# Shaping a nanobody against a DUF86 protein

The target was a bacterial DUF86 domain-containing protein.

Target sequence: MKKDRDYIMFLEDIFESAKNIEEYTRGFSEIKFCSNEQVNDAVMRRFEIIGEATKHIPVKIKRKYPKIAWKKMAGMRNVLIHEYFGVNKDKLWKTIKEDVPDLKNKVAKILKEIDKGNKAKKLI

Starting nanobody, numbered sequentially rather than by an antibody scheme: QVQLQESGGGLVQAGGSLRLSCAVSGITFSLAIMYWYRQAPGKQRELVAIIYRDGSANYADSAKGRFTISRDNTKNTVYLQMDNLKPEDTAVYYCNALSGNKDYWGQGTQVTVSS

The two are predicted to dock like this:
Amino acid sequence: MKKDRDYIMFLEDIFESAKNIEEYTRGFSEIKFCSNEQVNDAVMRRFEIIGEATKHIPVKIKRKYPKIAWKKMAGMRNVLIHEYFGVNKDKLWKTIKEDVPDLKNKVAKILKEIDKGNKAKKLI
Amino acid sequence: QVQLQESGGGLVQAGGSLRLSCAVSGITFSLAIMYWYRQAPGKQRELVAIIYRDGSANYADSAKGRFTISRDNTKNTVYLQMDNLKPEDTAVYYCNALSGNKDYWGQGTQVTVSS
């Protein structure tokens, strides 16, 4: 079983990947996204990091933050890769616009809460 | 220094088989997600297959049923077994590793399938 501190690195991977997806798609329309194979590939690779990193988050942490759709994120590589290979990029685009910003913000909040907890311990 | 070295390409007749290898150094291979891409002349690079850390895999429709990606974490090597090759499979095949949110590419190996 991994130590509690190890999961923070995977949360950081999720946050960085979500941030990169937003950066890669900044200023894109759905039509431009669907026609740009390089951006599509870059985005899909970041979703694979999210899915893999989510598998390393301990169950007790997932239970503490139930507003995050952990099961959806852990399965993301298989669902989104299938849609990518099947050229159904409109489902991928909806995930980018609707789910990614929410995920990024929620994970950022978790990372900030962990940092505040560490500083409170040092003061005590 | 990270290095990805593809091998196993060559000339083969339609219906034949090839096995590509990619030896990886300079990263923790067991933690990398490994990919095979290909690029035919005048075309954009396309994803062929993915193998995850747990050994599970996904394939492009053009590769399903004919190609098999595998990994050997003790040899730091990813493989692409290509069976029932077609002229449309002619391309430079690239190995790619995704580790720590960074992409690492090999130089590619040529696969040529003659009719």
């Amino acid at each position: 079983m991994k130590k509690d501190r190890d999961y923070i690195m995977f949360l950081e991977d999720i946050f960085e990947s979500a941030k990169n997806i937003e950066e890669y798609t900044r200023g894109f329309s759905e039509i431009k996204f669907c026609s740009n194979e390089q951006v599509n590939d870059a985005v899909m690779r970041r979703f694979e990091i999210i899915g893999e990193a989510t598998k390393h988050i301990p169950v007790k942490i997932k239970r503490k933050y139930p507003k995050i759709a952990w099961k959806k994120m852990a399965g993301m590589r298989n669902v989104l890769i299938h849609e990518y290979f099947g050229v159904n990029k409109d489902k991928l685009w909806k995930t980018i616009k609707e789910d990614v910003p929410d995920l990024k913000n929620k994970v950022a909040k978790i990372l900030k809460e962990i940092d505040k907890g560490n500083k409170a311990k040092k003061l005590i | 220094q990270v290095q990805l070295q593809e091998s196993g390409g060559g000339l083969v007749q339609a219906g034949g088989s090839l096995r590509l290898s990619c030896a990886v150094s300079g990263i923790t291979f067991s933690l990398a997600i490994m990919y095979w891409y290909r690029q035919a002349p005048g075309k954009q690079r396309e994803l062929v297959a993915i193998i995850y850390r747990d050994g599970s895999a996904n394939y492009a429709d053009s590769a399903k049923g004919r190609f098999t990606i595998s990994r050997d974490n003790t040899k730091n090597t990813v493989y692409l077994q290509m069976d029932n090759l077609k002229p449309e499979d002619t391309a430079v095949y690239y190995c790619n590793a995704l580790s720590g949110n960074k992409d690492y590419w090999g130089q590619g190996t040529q696969v040529t399938v003659s009719s």

All structures and binding effects described here were predicted by computer, and none should be taken as an experimental result.

## 1. Position 52

The first mutant had arginine in place of Tyr52 in the nanobody's CDR2. The tyrosine had no assignable partners, since the starting design could not be placed reliably on the target. This mutation was predicted to improve binding greatly, and the mutant became the current lead. Arg52 formed a salt bridge with target Glu48 and packed against both Glu48 and Arg77. Pairing with the carboxylate probably anchored the loop, outweighing the like charge of Arg77.

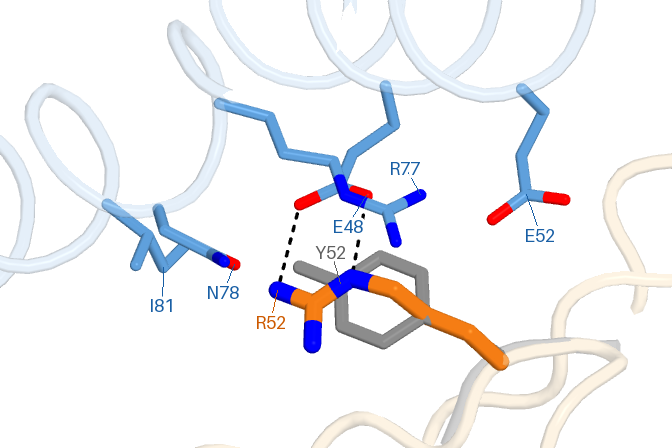
Arginine (orange) in place of Tyr52 (gray), with target Glu48, Glu52 and Arg77 (blue). Only one of the repeated predictions is pictured each time, with dashes for its possible hydrogen bonds; the text goes by what most predictions agree on, which may be fewer bonds.

## 2. Position 50

Arginine was put in place of Ile50, a CDR2 residue that lay against target Glu48. Binding was predicted to be severely impaired, so the current lead stayed. No dependable complex emerged. A long, charged side chain may have crowded Arg52, which already paired with that glutamate.

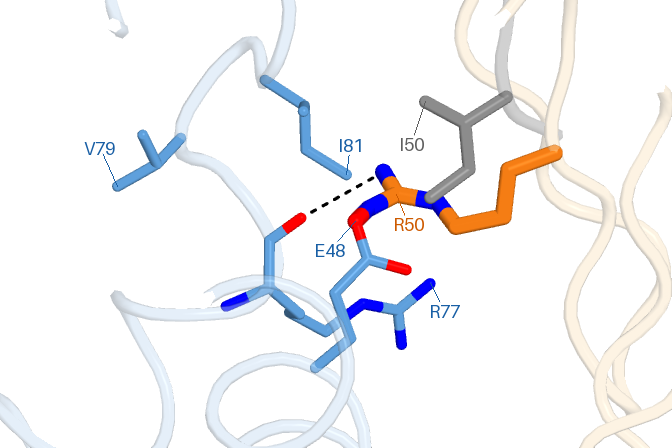
Arginine in place of Ile50, near target Glu48, Arg77 and Ile81.

## 3. Positions 58 and 59

This CDR2 mutant carried tyrosine in place of Asn58 and histidine in place of Tyr59. Asn58 had rested on target Ile81, while Tyr59 grazed target Phe85. The pair was predicted to impair binding sharply and was dropped. The binding mode became uncertain, perhaps because a ring at position 58 was too bulky, though either mutation could have been responsible.

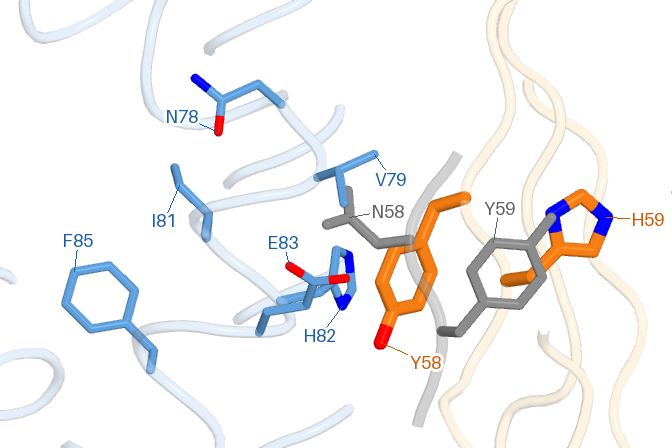
Tyrosine in place of Asn58 and histidine in place of Tyr59, near target Ile81, His82 and Phe85.

## 4. Positions 35 and 100

Arginine in place of Tyr35 in CDR1 came with histidine in place of Gly100 in CDR3. The tyrosine had packed on target Arg45, and the glycine had brushed target Ile49. Predicted to impair binding, this mutant was set aside.

Arg35 formed a salt bridge with target Asp41 but lay against the like-charged Arg45. His100 packed on target Met9 and hydrogen-bonded to Asp13. Elsewhere, nanobody Asp103 gained packing on Arg45, but Asp54 lost its salt bridge to target Lys55, and Asn96 its hydrogen bond to Arg45. Repulsion and lost polar links plausibly outweighed the gains.

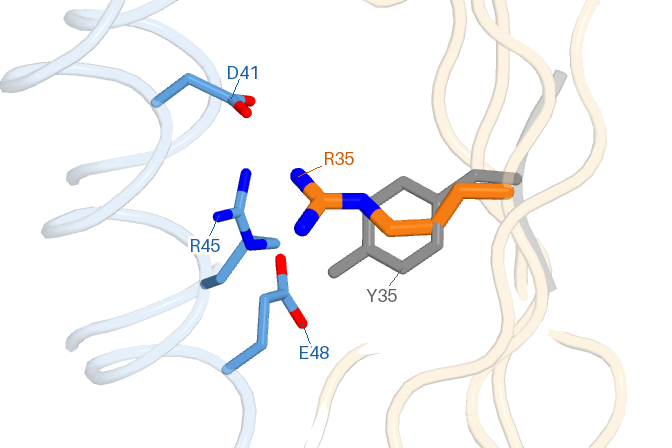
Arginine in place of Tyr35, with target Asp41, Arg45 and Glu48.

## 5. Position 101

Glutamine was tried in place of Asn101 in CDR3. The asparagine had packed against target Glu16 and Ile49 and hydrogen-bonded to Ser17 and Arg46. The mutation was predicted to improve binding and joined the current lead. Gln101 kept only the Glu16 and Ser17 contacts, while nanobody Tyr37 and Asp103 gained packing on target Arg45. The longer amide may have let the nanobody settle more closely around that arginine.

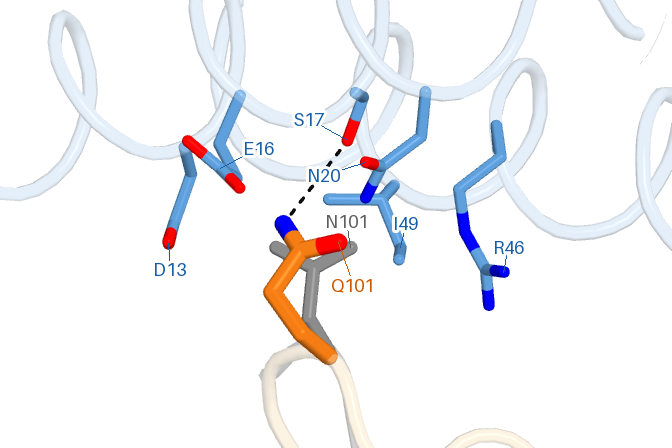
Glutamine in place of Asn101, with target Glu16, Ser17, Arg46 and Ile49.

## 6. Position 98

Next came isoleucine in place of Leu98, a CDR3 residue packed against target Arg45 and Ile49. The exchange was predicted to impair binding, and leucine was retained. Ile98 reached the same partners, but nanobody Tyr37 and Asp103 no longer packed on Arg45. Branching closer to the backbone probably altered the local fit, even with size and hydrophobicity conserved.

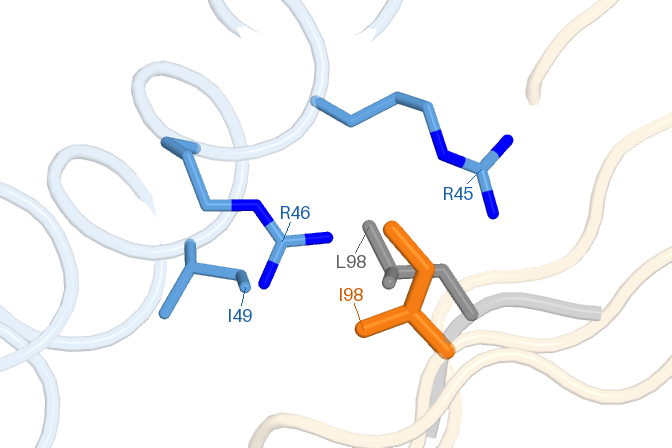
Isoleucine in place of Leu98, with target Arg45, Arg46 and Ile49.

## 7. Positions 52 and 98

Lysine in place of Arg52 was combined with glutamine in place of Leu98. The arginine had paired with target Glu48 beside Arg77, and the leucine had covered target Arg45 and Ile49. Together they were predicted to impair binding heavily, and neither was kept. The nanobody had no well-defined placement. Lysine lacks arginine's flat guanidinium group and glutamine is more polar than leucine, so either could have loosened the interface.

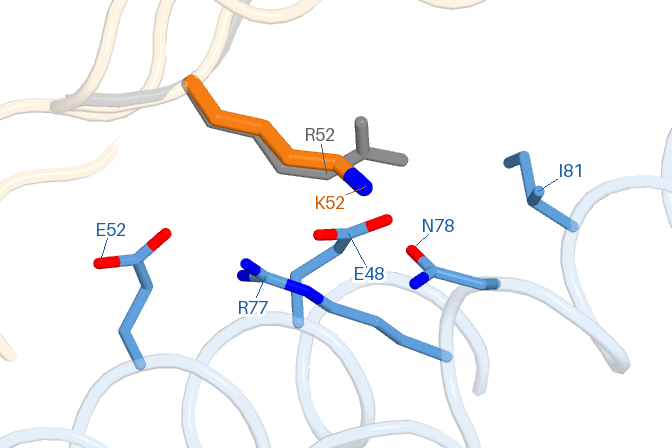
Lysine in place of Arg52, overlaid on the earlier design's pose near target Glu48 and Arg77.

## 8. Positions 59 and 103

This mutant had tryptophan in place of Tyr59 and leucine in place of Asp103. Tyr59 had skimmed target Phe85, whereas Asp103 in CDR3 had packed on target Arg45 and formed salt bridges with Arg45 and Arg46. The mutations were predicted to impair binding greatly and were discarded. No trustworthy arrangement was found. Removing the acid from two arginines seemed the likelier cause, although it was not tested alone.

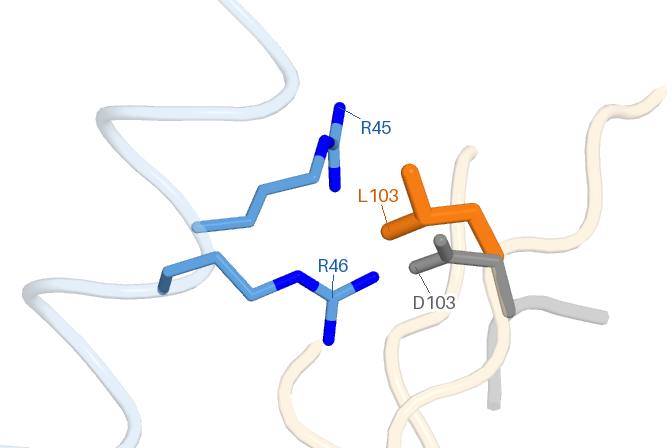
Leucine in place of Asp103, beside target Arg45 and Arg46.

## 9. Positions 58 and 59

Aspartate was introduced in place of both Asn58, which packed on target Ile81, and Tyr59, which lightly met target Phe85. Binding was predicted to be impaired, leaving the current lead unchanged. Asp58 only grazed Ile81 and Phe85, Asp59 made a similarly faint contact with Phe85, and nanobody Asp103 lost its packing on target Arg45. Carboxylates, which are costly to strip of water, probably suited this nonpolar patch poorly.

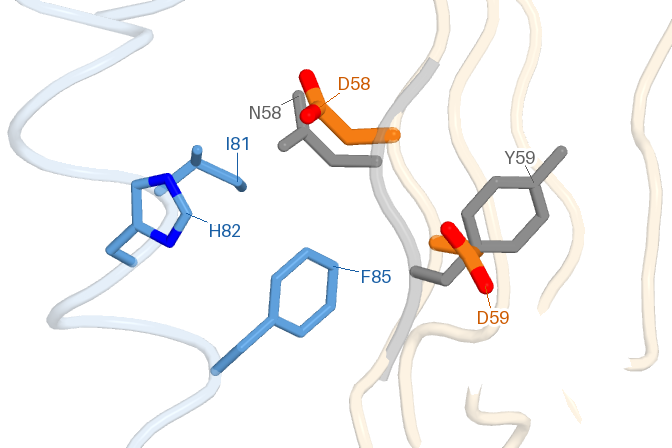
Aspartates in place of Asn58 and Tyr59, with target Ile81, His82 and Phe85.

## 10. Position 35

Aspartate was put in place of Tyr35, which by then only brushed target Arg45 and Glu48. This was predicted to impair binding severely and was not adopted. The complex could not be modelled reliably. The short acid may have left a gap where the ring had been, while also repelling Glu48.

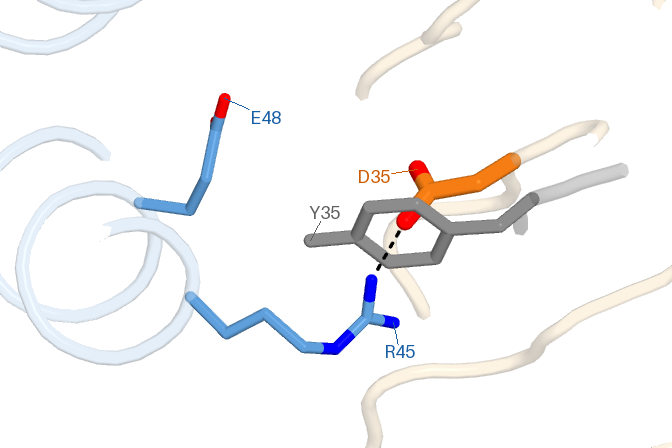
Aspartate in place of Tyr35, near target Arg45 and Glu48.

## 11. Position 35

Glutamine in place of Tyr35 put a neutral amide where the ring had grazed target Arg45 and Glu48. It too was predicted to impair binding greatly, and tyrosine stayed. Again no clear binding mode appeared. Since glutamine is uncharged, loss of the ring, whether as interface filler or as support for the nanobody itself, seemed the simpler explanation for both mutants.

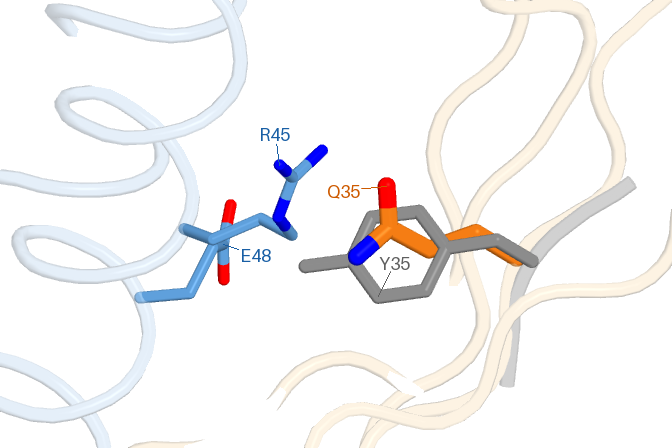
Glutamine in place of Tyr35, near target Arg45 and Glu48.

## 12. Positions 29 and 35

Two CDR1 mutations came together: leucine in place of Phe29 and phenylalanine in place of Tyr35. Phe29 had no persistent target partner, and Tyr35 lay at the fringe of target Arg45 and Glu48. The pair was predicted to improve binding, making this the current lead.

Leu29 also made no lasting contact, but Phe35 packed on target Met44 and Arg45. Nanobody Arg53 gained a salt bridge with target Glu52, and Gln101 a hydrogen bond to the backbone of target Asp13, while Tyr37 and Asp103 lost packing on Arg45. Shedding the hydroxyl may have let the ring sit deeper, though a contribution from Leu29 could not be excluded.

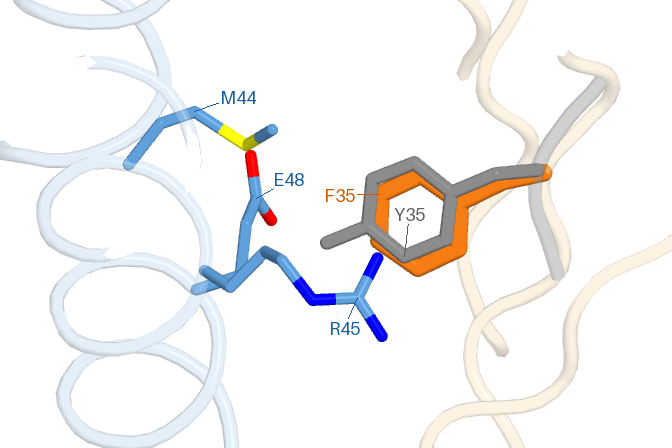
Phenylalanine in place of Tyr35, with target Met44, Arg45 and Glu48.

## 13. Positions 31 and 102

Isoleucine in place of Leu31 in CDR1 accompanied arginine in place of Lys102 in CDR3. Neither original residue touched the target consistently. These mutations were predicted to improve binding, and both entered the current lead. The new side chains had no steady target partners either, so contacts did not explain the gain.

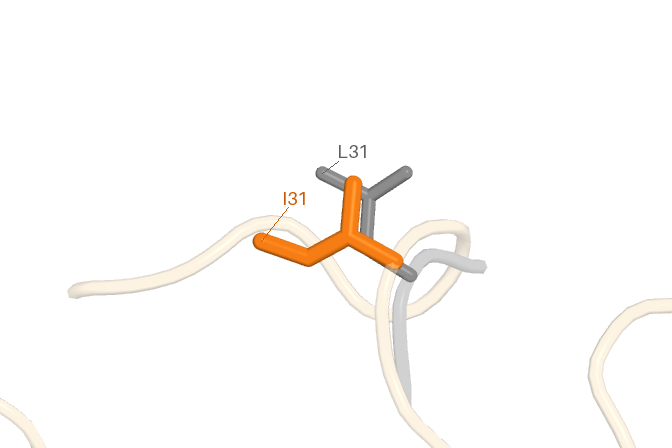
Isoleucine in place of Leu31, with no target residue close enough to draw.

## 14. Position 50

Arginine in place of Ile50 was tried again, with the isoleucine still packed on target Glu48. Once more it was predicted to impair binding greatly and was dropped. The nanobody's position was again unresolved, suggesting that the site tolerated a long cation poorly in either background.

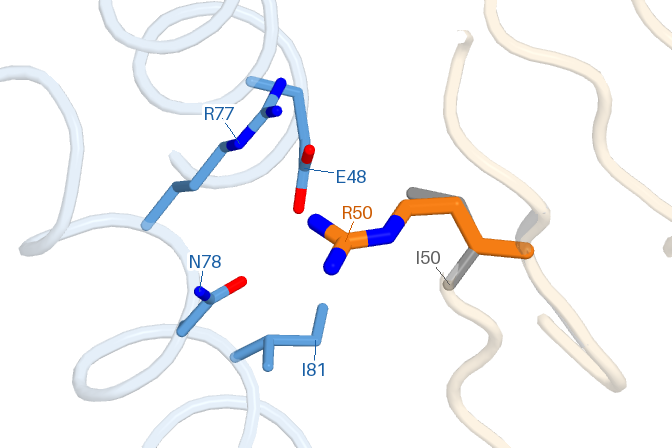
Arginine in place of Ile50, overlaid on the earlier design's pose near target Glu48 and Arg77.

## 15. Positions 35 and 52

This mutant combined methionine in place of Phe35 with aspartate in place of Arg52. The ring had packed on target Met44 and Arg45, and the arginine had paired with target Glu48 alongside Arg77. Binding was predicted to be badly impaired, and the current lead stood. No convincing complex remained. An acid facing Glu48 was probably unfavorable, but the loss of the ring could also have contributed.

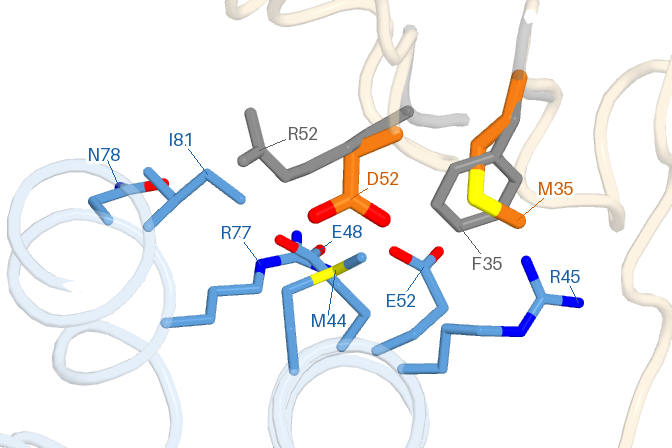
Aspartate in place of Arg52 and methionine in place of Phe35, overlaid on the earlier design's pose near target Met44, Arg45, Glu48 and Arg77.

## 16. Position 52

Tyrosine in place of Arg52 restored the starting residue where arginine had formed a salt bridge with target Glu48 and packed on Arg77. The reversion was predicted to impair binding greatly and was not kept.

Tyr52 hydrogen-bonded to Glu48 and packed on target Glu52 and Arg77. Nanobody Gln44, Gln101 and the Arg53 backbone found new contacts with target Glu37, Asn20 and Glu52, respectively. However, nanobody Ile33, Phe35 and Arg53 lost their respective contacts with target Glu48, Met44 and His56. A neutral hydrogen bond apparently could not replace the salt bridge in holding the interface in register.

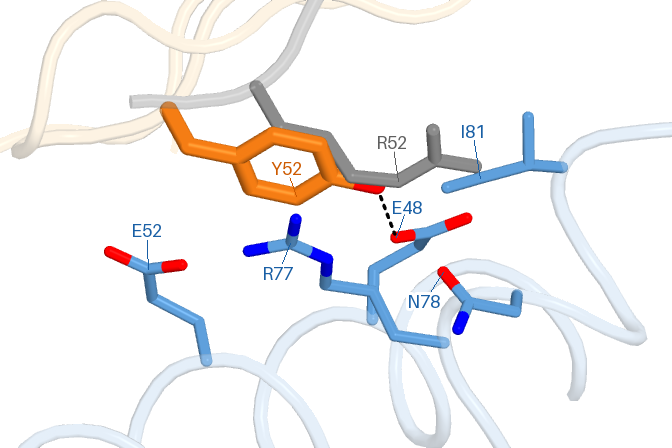
Tyrosine in place of Arg52, with target Glu48, Glu52 and Arg77.

## The resulting nanobody

The best design was mutant 13, which carried Leu29, Ile31, Phe35, Arg52, Gln101 and Arg102. It had a confidently modelled interface and was predicted to improve binding greatly over the start.

Final sequence: QVQLQESGGGLVQAGGSLRLSCAVSGITLSIAIMFWYRQAPGKQRELVAIIRRDGSANYADSAKGRFTISRDNTKNTVYLQMDNLKPEDTAVYYCNALSGQRDYWGQGTQVTVSS

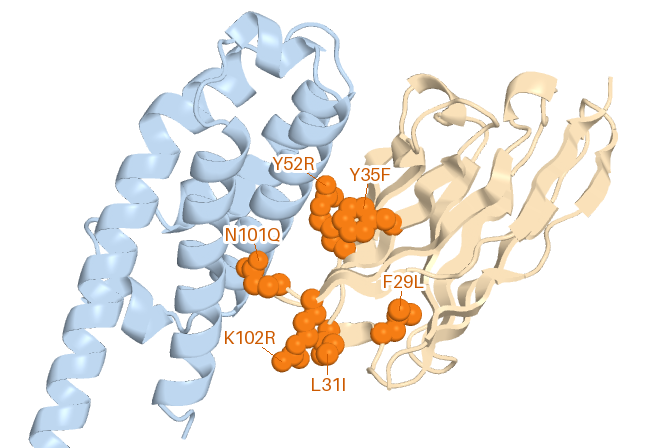
The final complex, with the target pale blue, the nanobody pale orange and the mutated side chains as orange spheres.

## What the target asked of a binder

The predictions favored matching charges across the target's helical face. The clearest requirement was arginine at nanobody position 52, paired with target Glu48 and supported by the packing of Ile33 and Ile50. Nanobody Arg53 and Asp54 complemented target Glu52 and Lys55, though neither was varied.

Target Arg45 was a second hub. The favored nanobody surrounded it with an aromatic ring at position 35, leucine at 98, hydrogen bonds from Tyr37 and Asn96, and an acid at 103. At one edge, glutamine at 101 suited target Asp13, Glu16 and Ser17. At another, nanobody Leu47, Asn58 and Ala60 offered uncharged surfaces to the patch formed by target Ile81, Tyr84 and Phe85.

The predictions argued against arginine at position 50, tyrosine at 52, aspartate or glutamine at 35, and isoleucine at 98. With less certainty, because the mutations came in pairs, they also disfavored lysine or aspartate at 52, arginine at 35, tyrosine at 58, acids at 58 and 59, and removing the charge at 103.